Student: The target is a YkgJ family cysteine cluster protein from Phenylobacterium sp.: MTSDGAVQEPVRLSAGGPALGALSTGRVTLVLGGEAVDFELTVPAGPASIEDLLPIFHGLSDLMGDRAIARAAAAGQTLSCKAGCGACCSQLVPVSASEALALAHLVAAMPQPRQAEVRARFDAVLRALAEAGLLDRLSGDGDMRDLGIDYFRLGLACPFLENQSCSIHSDRPTSCREYLVTSPAAACAAPTATTIDLLPLDGDPSRALLKAEAAIGWSPLVLALTLEDQDRPSGRELSGPELLGELLRGL

The starting design is a 67-residue minibinder: MLRVEVDDDGYIAVYNDDGELIKEVKVDSDPVLYIYSDDDDDDVVIIRSGNEIVIVYDDGLTLTFRN

Folding the sequences together gives this model.
């Protein structure tokens, strides 16, 4: 619920990661669902990578998800199966090259024995994909929707799922933050040949990231730890303001 | 292609291909303009004036940064 007659504070989001040097704060107004929304976005003033800007895109995904949930609730829609249930953590999650790299860095930074446990879960998923004949298809030029359905039917738990909860919740890639399923409850309880529909969002930060790295292409989250050198994102070639502008155009 | 006009009142105006004004920037002194256009890249104008940077895209997206 928002007060349309009151002064609106801008949405504030910031780059993150290792020491970034000098920062610069920019103002931008995005039109989301026909509504002007003001942002203050803080980025490195000098050369930046997409990985540096991921926290901004995580925040954008969260915002668009929150707005979609609010619209669904106002329209009386039932949200009995939401993001975070077991079925959601069995989805084929597409990530951009920079998101895959960020996940690899996140796992590498985990203390032992947790790091080894997470890597073992990634390895188990790879073995299951190979046994199902899906691993080669995920490396090919297949339709993401068809691959997603076949992947979902395998029922593989995300390597980050622990105790029925995402163990990297604050570091989830954009796709996971945007995955909001309209229910009927039957689709969540018996995910067979039924197509799962997503709540419409005011924009798709995950798509913006994929567009920015289209030359490399998308990667399944479960393959993030096997990213090869030729599929790694470019270094820091643009300043933070320039890079942010380029990425926001993909929204 | 973006068009840029500098007027006597200390403003820089950026127009799109249709002649529509996208952004007008008040500049104090000695602005530096970068204009980029390519078949494969987006058209963009970057205006640096003082400690302010304004980035204007041909689709209307505008970002204003202070250093």
């Amino acid at each position: 619920m928002t007060s349309d007659g009151a002064v609106q504070e801008p949405v504030r989001l910031s780059a993150g990661g290792p020491a970034l040097g000098a920062l610069s704060t920019g103002r931008v107004t995005l039109v989301l669902g026909g509504e002007a929304v003001d942002f203050e976005l803080t980025v490195p003033a000098g050369p930046a990578s997409i990985e540096d800007l991921l926290p901004i895109f995580h925040g954008l995904s969260d915002l668009m998800g929150d707005r979609a949930i609010a619209r669904a609730a106002a329209a009386g829609q039932t949200l009995s199966c939401k993001a975070g249930c077991g079925a959601c953590c069995s989805q084929l999650v597409p990530v951009s090259a920079s998101e895959a790299l960020a996940l690899a860095h996140l796992v590498a930074a985990m203390p032992q024995p947790r790091q080894a446990e997470v890597r073992a879960r990634f390895d188990a998923v790879l073995r299951a994909l190979a046994e199902a004949g899906l691993l080669d298809r995920l490396s090919g030029d297949g339709d993401m929707r068809d691959l997603g359905i076949d992947y979902f039917r395998l029922g593989l738990a995300c390597p980050f799922l622990e105790n029925q909860s995402c163990s990297i919740h604050s570091d989830r890639p954009t796709s996971c933050r945007e995955y909001l399923v309209t229910s009927p409850a039957a689709a969540c309880a018996a995910p067979t040949a039924t197509t799962i529909d997503l709540l419409p969002l005011d924009g798709d930060p995950s798509r913006a990231l994929l567009k920015a790295e289209a030359a490399i292409g998308w990667s399944p989250l479960v393959l993030a730890l096997t990213l090869e050198d030729q599929d790694r994102p470019s270094g820091r070639e643009l300043s933070g303001p320039e890079l942010l502008g380029e990425l926001l155009r993909g929204l | 292609m973006l068009r840029v006009e500098v007027d006597d009142d200390g403003y820089i105006a950026v127009y799109n291909d249709d002649g529509e004004l996208i952004k007008e920037v008040k500049v104090d002194s000695d602005p530096v303009l970068y204009i980029y256009s390519d078949d494969d890249d987006d058209d963009v104008v970057i205006i640096r004036s003082g400690n302010e940077i304004v980035i204007v895209y041909d689709d209307g997206l505008t970002l204003t940064f202070r250093n």

Where do they meet?

Tutor: Every structure and outcome here is computed rather than measured. The binder's last strand forms backbone hydrogen bonds with target Thr25 and Arg27, while its sheet rests against a target helix spanning Pro241 to Arg249. Binder Leu61, Leu63 and Phe65 cover the largely nonpolar surface between the target's strand and helix, and binder Tyr57 hydrogen-bonds to target Glu246.

Student: Binder Phe65 nestles against target Ser24, Thr25, Gly26, Val43 and Pro241. Is F65Y predicted to be deleterious to binding?

Tutor: Yes, severely so in the prediction, and we keep the starting design. The mutant cannot be placed reliably on the target. Tyrosine adds only a hydroxyl, so this pocket may lack room or a partner for a polar group.

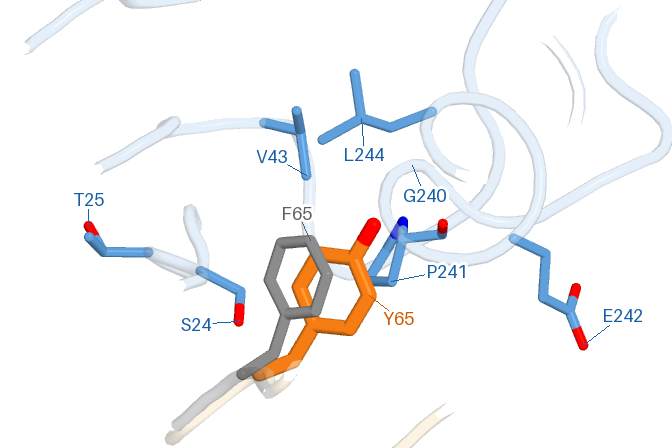
F65Y is overlaid on the earlier design's pose near target Ser24, Val43 and Pro241, with the old side chain gray, the new one orange and target residues blue. Each close-up shows one of several predicted models, with close polar atoms joined by dashes; the text follows the consensus of the predictions, so the two can differ.

Student: Binder Ile55 touches target Pro241 and Glu242, while Asn67 has no regular target partner. Any predicted binding penalty from I55F+N67E?

Tutor: None, and no bonus either, so neither is kept. Phe55 touches the same residues and Glu67 stays free. Elsewhere, binder Glu52 gains a salt bridge to target Arg27, but hydrogen bonds to target Thr25 and Glu246 disappear, so gains and losses may cancel.

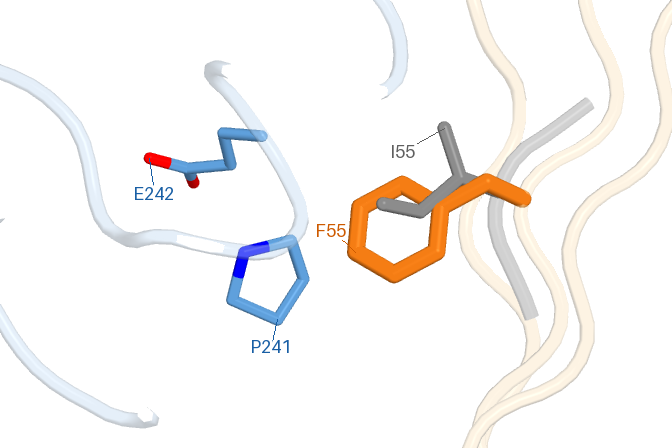
I55F is shown beside target Pro241 and Glu242.

Student: Binder Thr64 bonds backbone to backbone with target Arg27, and Phe65 fills its pocket. Does T64R+F65D give better predicted affinity than the working design has?

Tutor: No, far poorer predicted affinity, and we drop it. No dependable binding arrangement emerges. Burying a charge in place of the ring is a likely cause, though Arg64 could contribute.

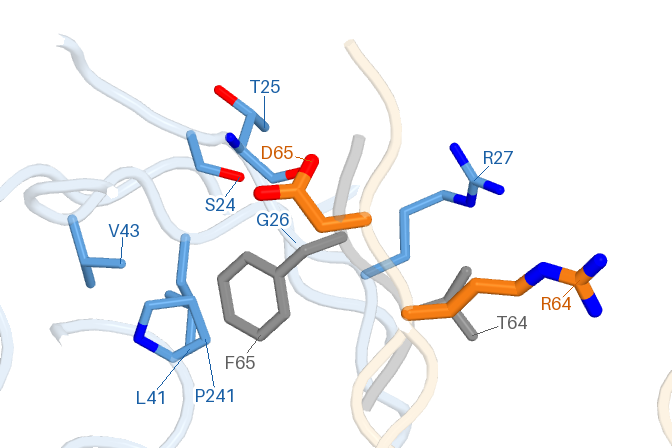
T64R+F65D is overlaid on the earlier design's pose near target Arg27, Val43 and Pro241.

Student: Binder Asp59 forms a salt bridge with target Arg249, and Thr62 grazes target Arg27 and Val28. Is D59E+T62V worth synthesizing if I want tighter predicted binding?

Tutor: Yes, likely worth it, and it becomes the working design. Glu59 keeps the bridge and also lies against Arg249, while Val62 still only grazes its neighbours. Binder Asp38 gains a bridge to Arg249, although Tyr57 loses its bond to the target's Glu246 side chain. Glutamate's longer reach may help, but the mutations' effects cannot be separated.

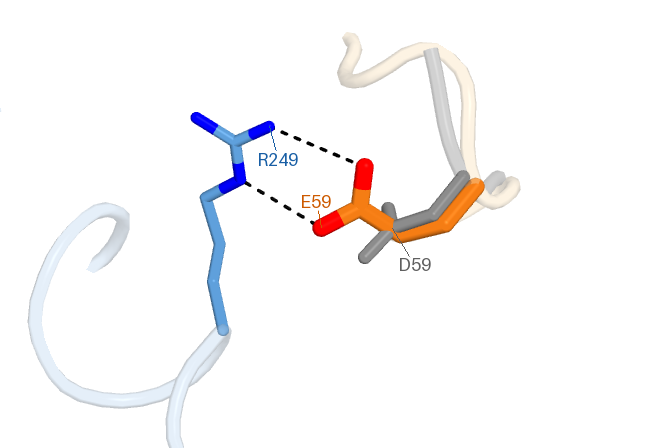
D59E is shown beside target Arg249.

Student: Binder Ile46 touches target Glu242, and Leu61 now rests on target Val28 and Leu248. What verdict would you give I46N+L61V?

Tutor: Unfavourable; predicted binding falls sharply, so both are discarded. The mutant's position on the target is uncertain. Both mutations remove nonpolar surface, which may loosen the packing, and either could be responsible.

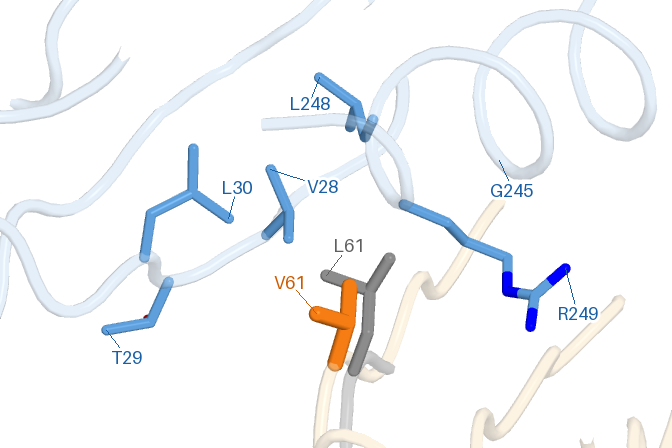
L61V is shown with target Val28, Leu248 and Arg249.

Student: Binder Ile46 still touches target Glu242, while Ile53 makes no lasting contact. Is I46K+I53F expected to harm binding?

Tutor: No; it is predicted to be advantageous, and both join the working design. Lys46 lies along Glu242 and adds a salt bridge, while Phe53 reaches target Pro241 and Glu242. Binder Tyr57 regains its bond to target Glu246, and Leu61 meets target Arg249. Charge pairing and the ring's reach both plausibly help, though neither is isolated.

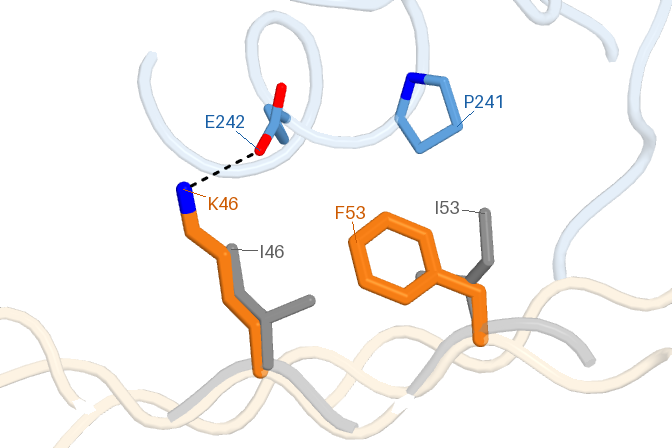
I46K+I53F is shown with target Pro241 and Glu242.

Student: Binder Asp41 has no consistent target contact. Any predicted penalty from D41G?

Tutor: None; it's a predicted bonus, and we carry it forward. Gly41 has no target partner either, and binder Tyr57 loses some packing against target Glu246, so the contacts don't explain the gain.

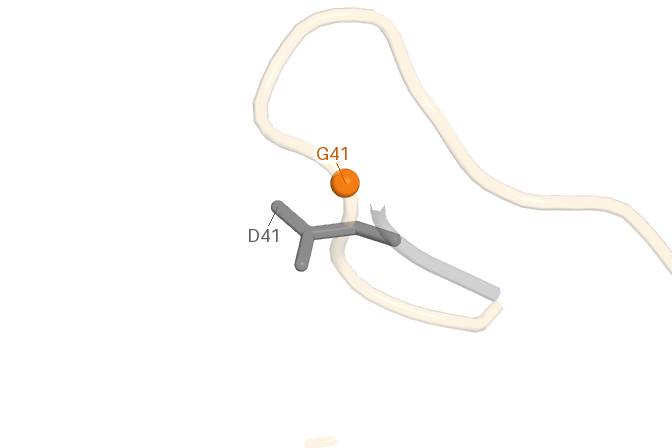
D41G is shown with no target residue close enough to draw.

Student: Binder Phe65 still sits among target Ser24 to Gly26, Val43 and Pro241. Does F65N improve predicted affinity over the working design?

Tutor: No, computed affinity is much poorer, so Phe65 stays. The mutant has no trustworthy placement. Together with the tyrosine and aspartate mutants, this suggests that the pocket needs a well-fitting, nonpolar side chain.

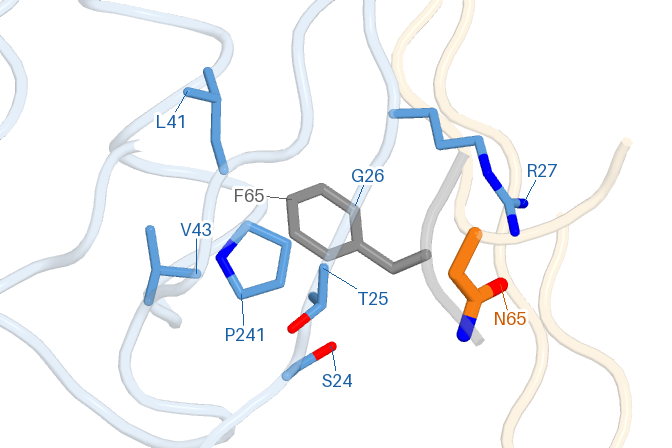
F65N is shown with target Ser24, Gly26, Val43 and Pro241.

Student: Binder Val44 just brushes target Arg249. Is V44I worth making for tighter predicted binding?

Tutor: Probably not; modelled binding looks unchanged, and Val44 stays. Ile44 brushes target Glu246 as well, but these contacts are presumably too slight to matter.

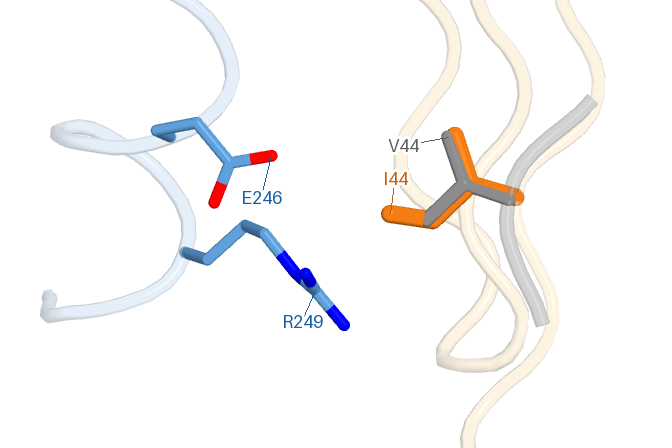
V44I is shown near target Glu246 and Arg249.

Student: Binder Asp8 sits in a loop away from the target. What is your verdict on D8E?

Tutor: Neutral; predicted binding is flat, so we leave it out. Glu8 keeps the charge and likewise finds no target partner, which probably explains the result.

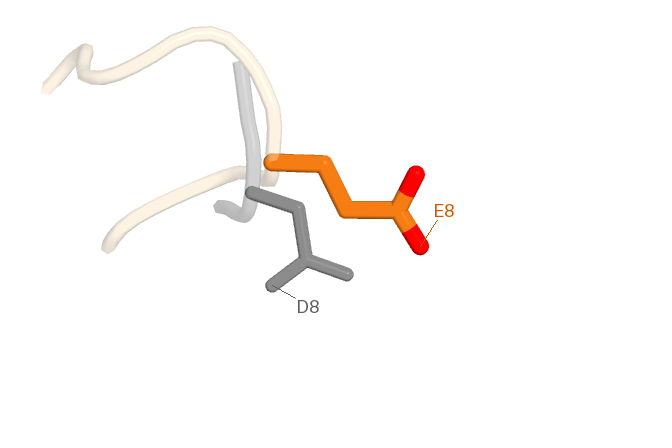
D8E is shown with no target residue nearby.

Student: Binder Asp28 is another loop residue clear of the target. Is D28N predicted to be deleterious?

Tutor: No, it comes out neutral and isn't adopted. Asn28 also stays clear, so the lost charge seems unimportant to the interface.

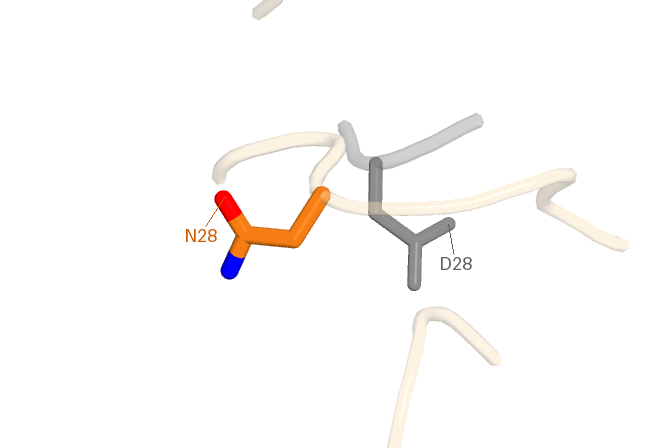
D28N is shown with no target residue within drawing range.

Student: Binder Lys46 pairs with target Glu242, and Phe53 covers target Pro241 and Glu242. Any expected binding penalty from K46L+F53I?

Tutor: Yes, a predicted penalty, so the working design stands. Leu46 touches Glu242 but cannot form a salt bridge, Ile53 falls out of contact, and binder Tyr57 loses its hydrogen bonds to target Glu246. This supports the value of lysine and phenylalanine together, without showing which matters more.

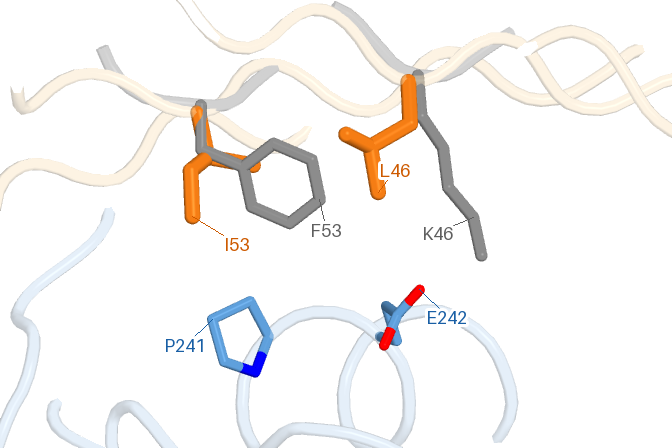
K46L+F53I is shown with target Pro241 and Glu242.

Student: Binder Asp42 bridges to target Arg249, and Ile55 rests on target Pro241 and Glu242. Does D42G+I55V give better computed affinity than the working design?

Tutor: No, poorer computed affinity, and neither is kept. Gly42 only skims Arg249, and the shorter Val55 no longer reliably reaches the helix. Either loss, or both, could account for the decline.

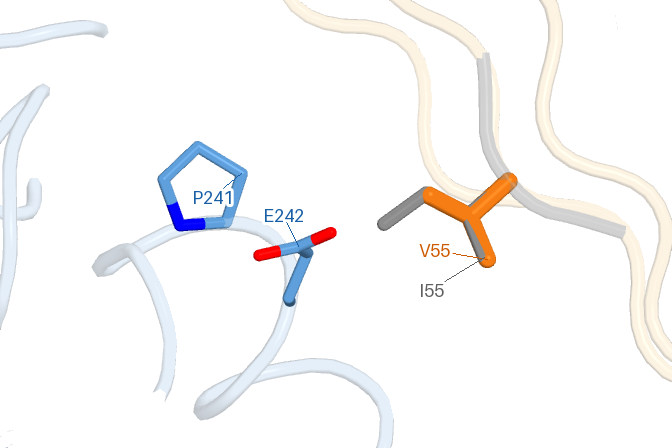
I55V is shown beside target Pro241 and Glu242.

Student: Binder Asn51 lies in a loop without a target partner. Is N51D worth synthesizing for tighter predicted binding?

Tutor: Probably not; predicted binding is about the same, so Asn51 remains. Asp51 seems too distant from the target to use its charge.

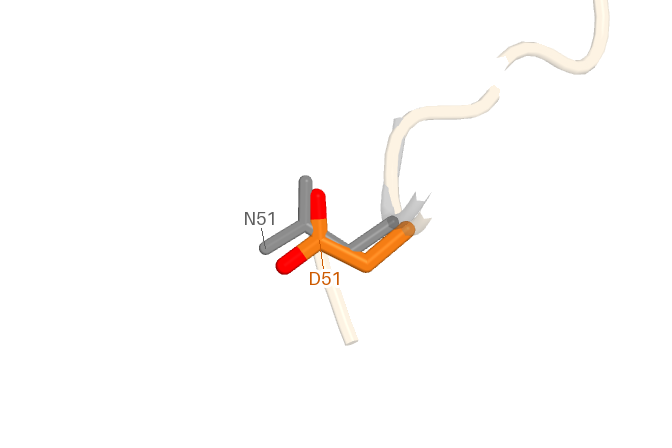
N51D is shown with no target residue close by.

Student: Binder Gly10 and Val32 sit in strands, neither engaging the target. What verdict does G10L+V32D get?

Tutor: Neutral; modelled binding is flat, and we pass over it. Neither new side chain engages the target, which is probably why such different chemistry has so little effect.

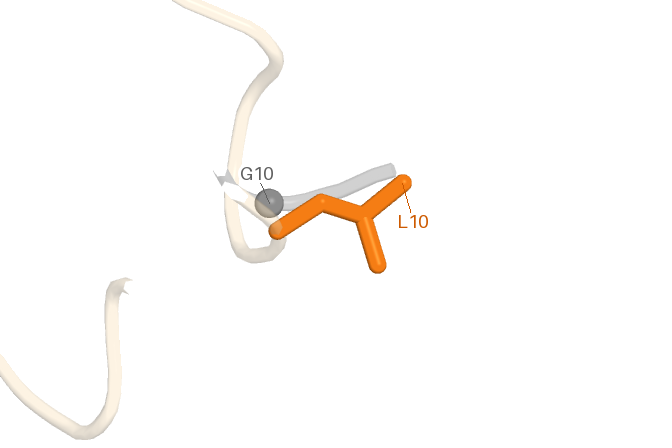
G10L is shown with no target residue near enough to draw.

Student: Which design comes out best overall?

Tutor: The one carrying D41G+I46K+I53F+D59E+T62V, which has a confidently modelled interface and is predicted to bind far better than the start: MLRVEVDDDGYIAVYNDDGELIKEVKVDSDPVLYIYSDDDGDDVVKIRSGNEFVIVYDEGLVLTFRN

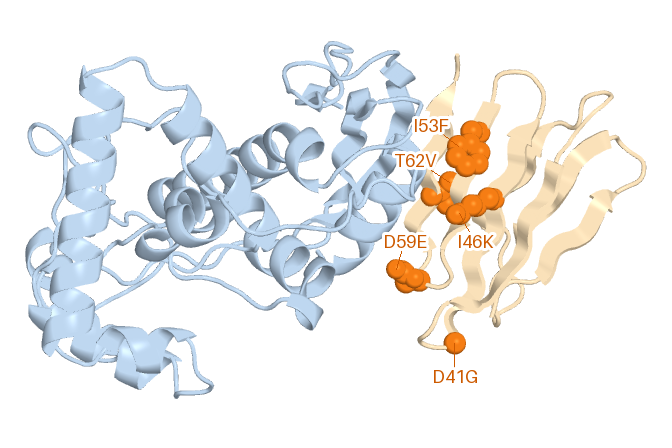
The whole final complex is shown with the target pale blue, the binder pale orange and side chains that differ from the start as orange spheres.

Student: What does this target want from a binder?

Tutor: The predictions favour a strand whose backbone at binder positions 64 and 66 pairs with target Arg27 and Thr25. Along it they favour nonpolar side chains: Leu61 against target Leu248, Leu63 against target Val28 and Leu244, and especially Phe65 beside target Val43 and Pro241.

Over the helix, they favour bulky nonpolar residues at binder positions 53 and 55, with phenylalanine at 53 and either isoleucine or phenylalanine at 55. Binder Tyr57 supplies hydrogen bonds to target Glu246. The favoured charges complement the target's, with binder Lys46 facing Glu242, and binder Asp38, Asp42 and Glu59 surrounding Arg249.

Above all, they argue against polar groups at binder position 65. They also discourage trimming binder side chains at 42, 46, 53, 55 and 61, though that evidence comes from paired mutations. Mutations away from the interface mostly leave predicted binding unchanged, with D41G the unexplained exception.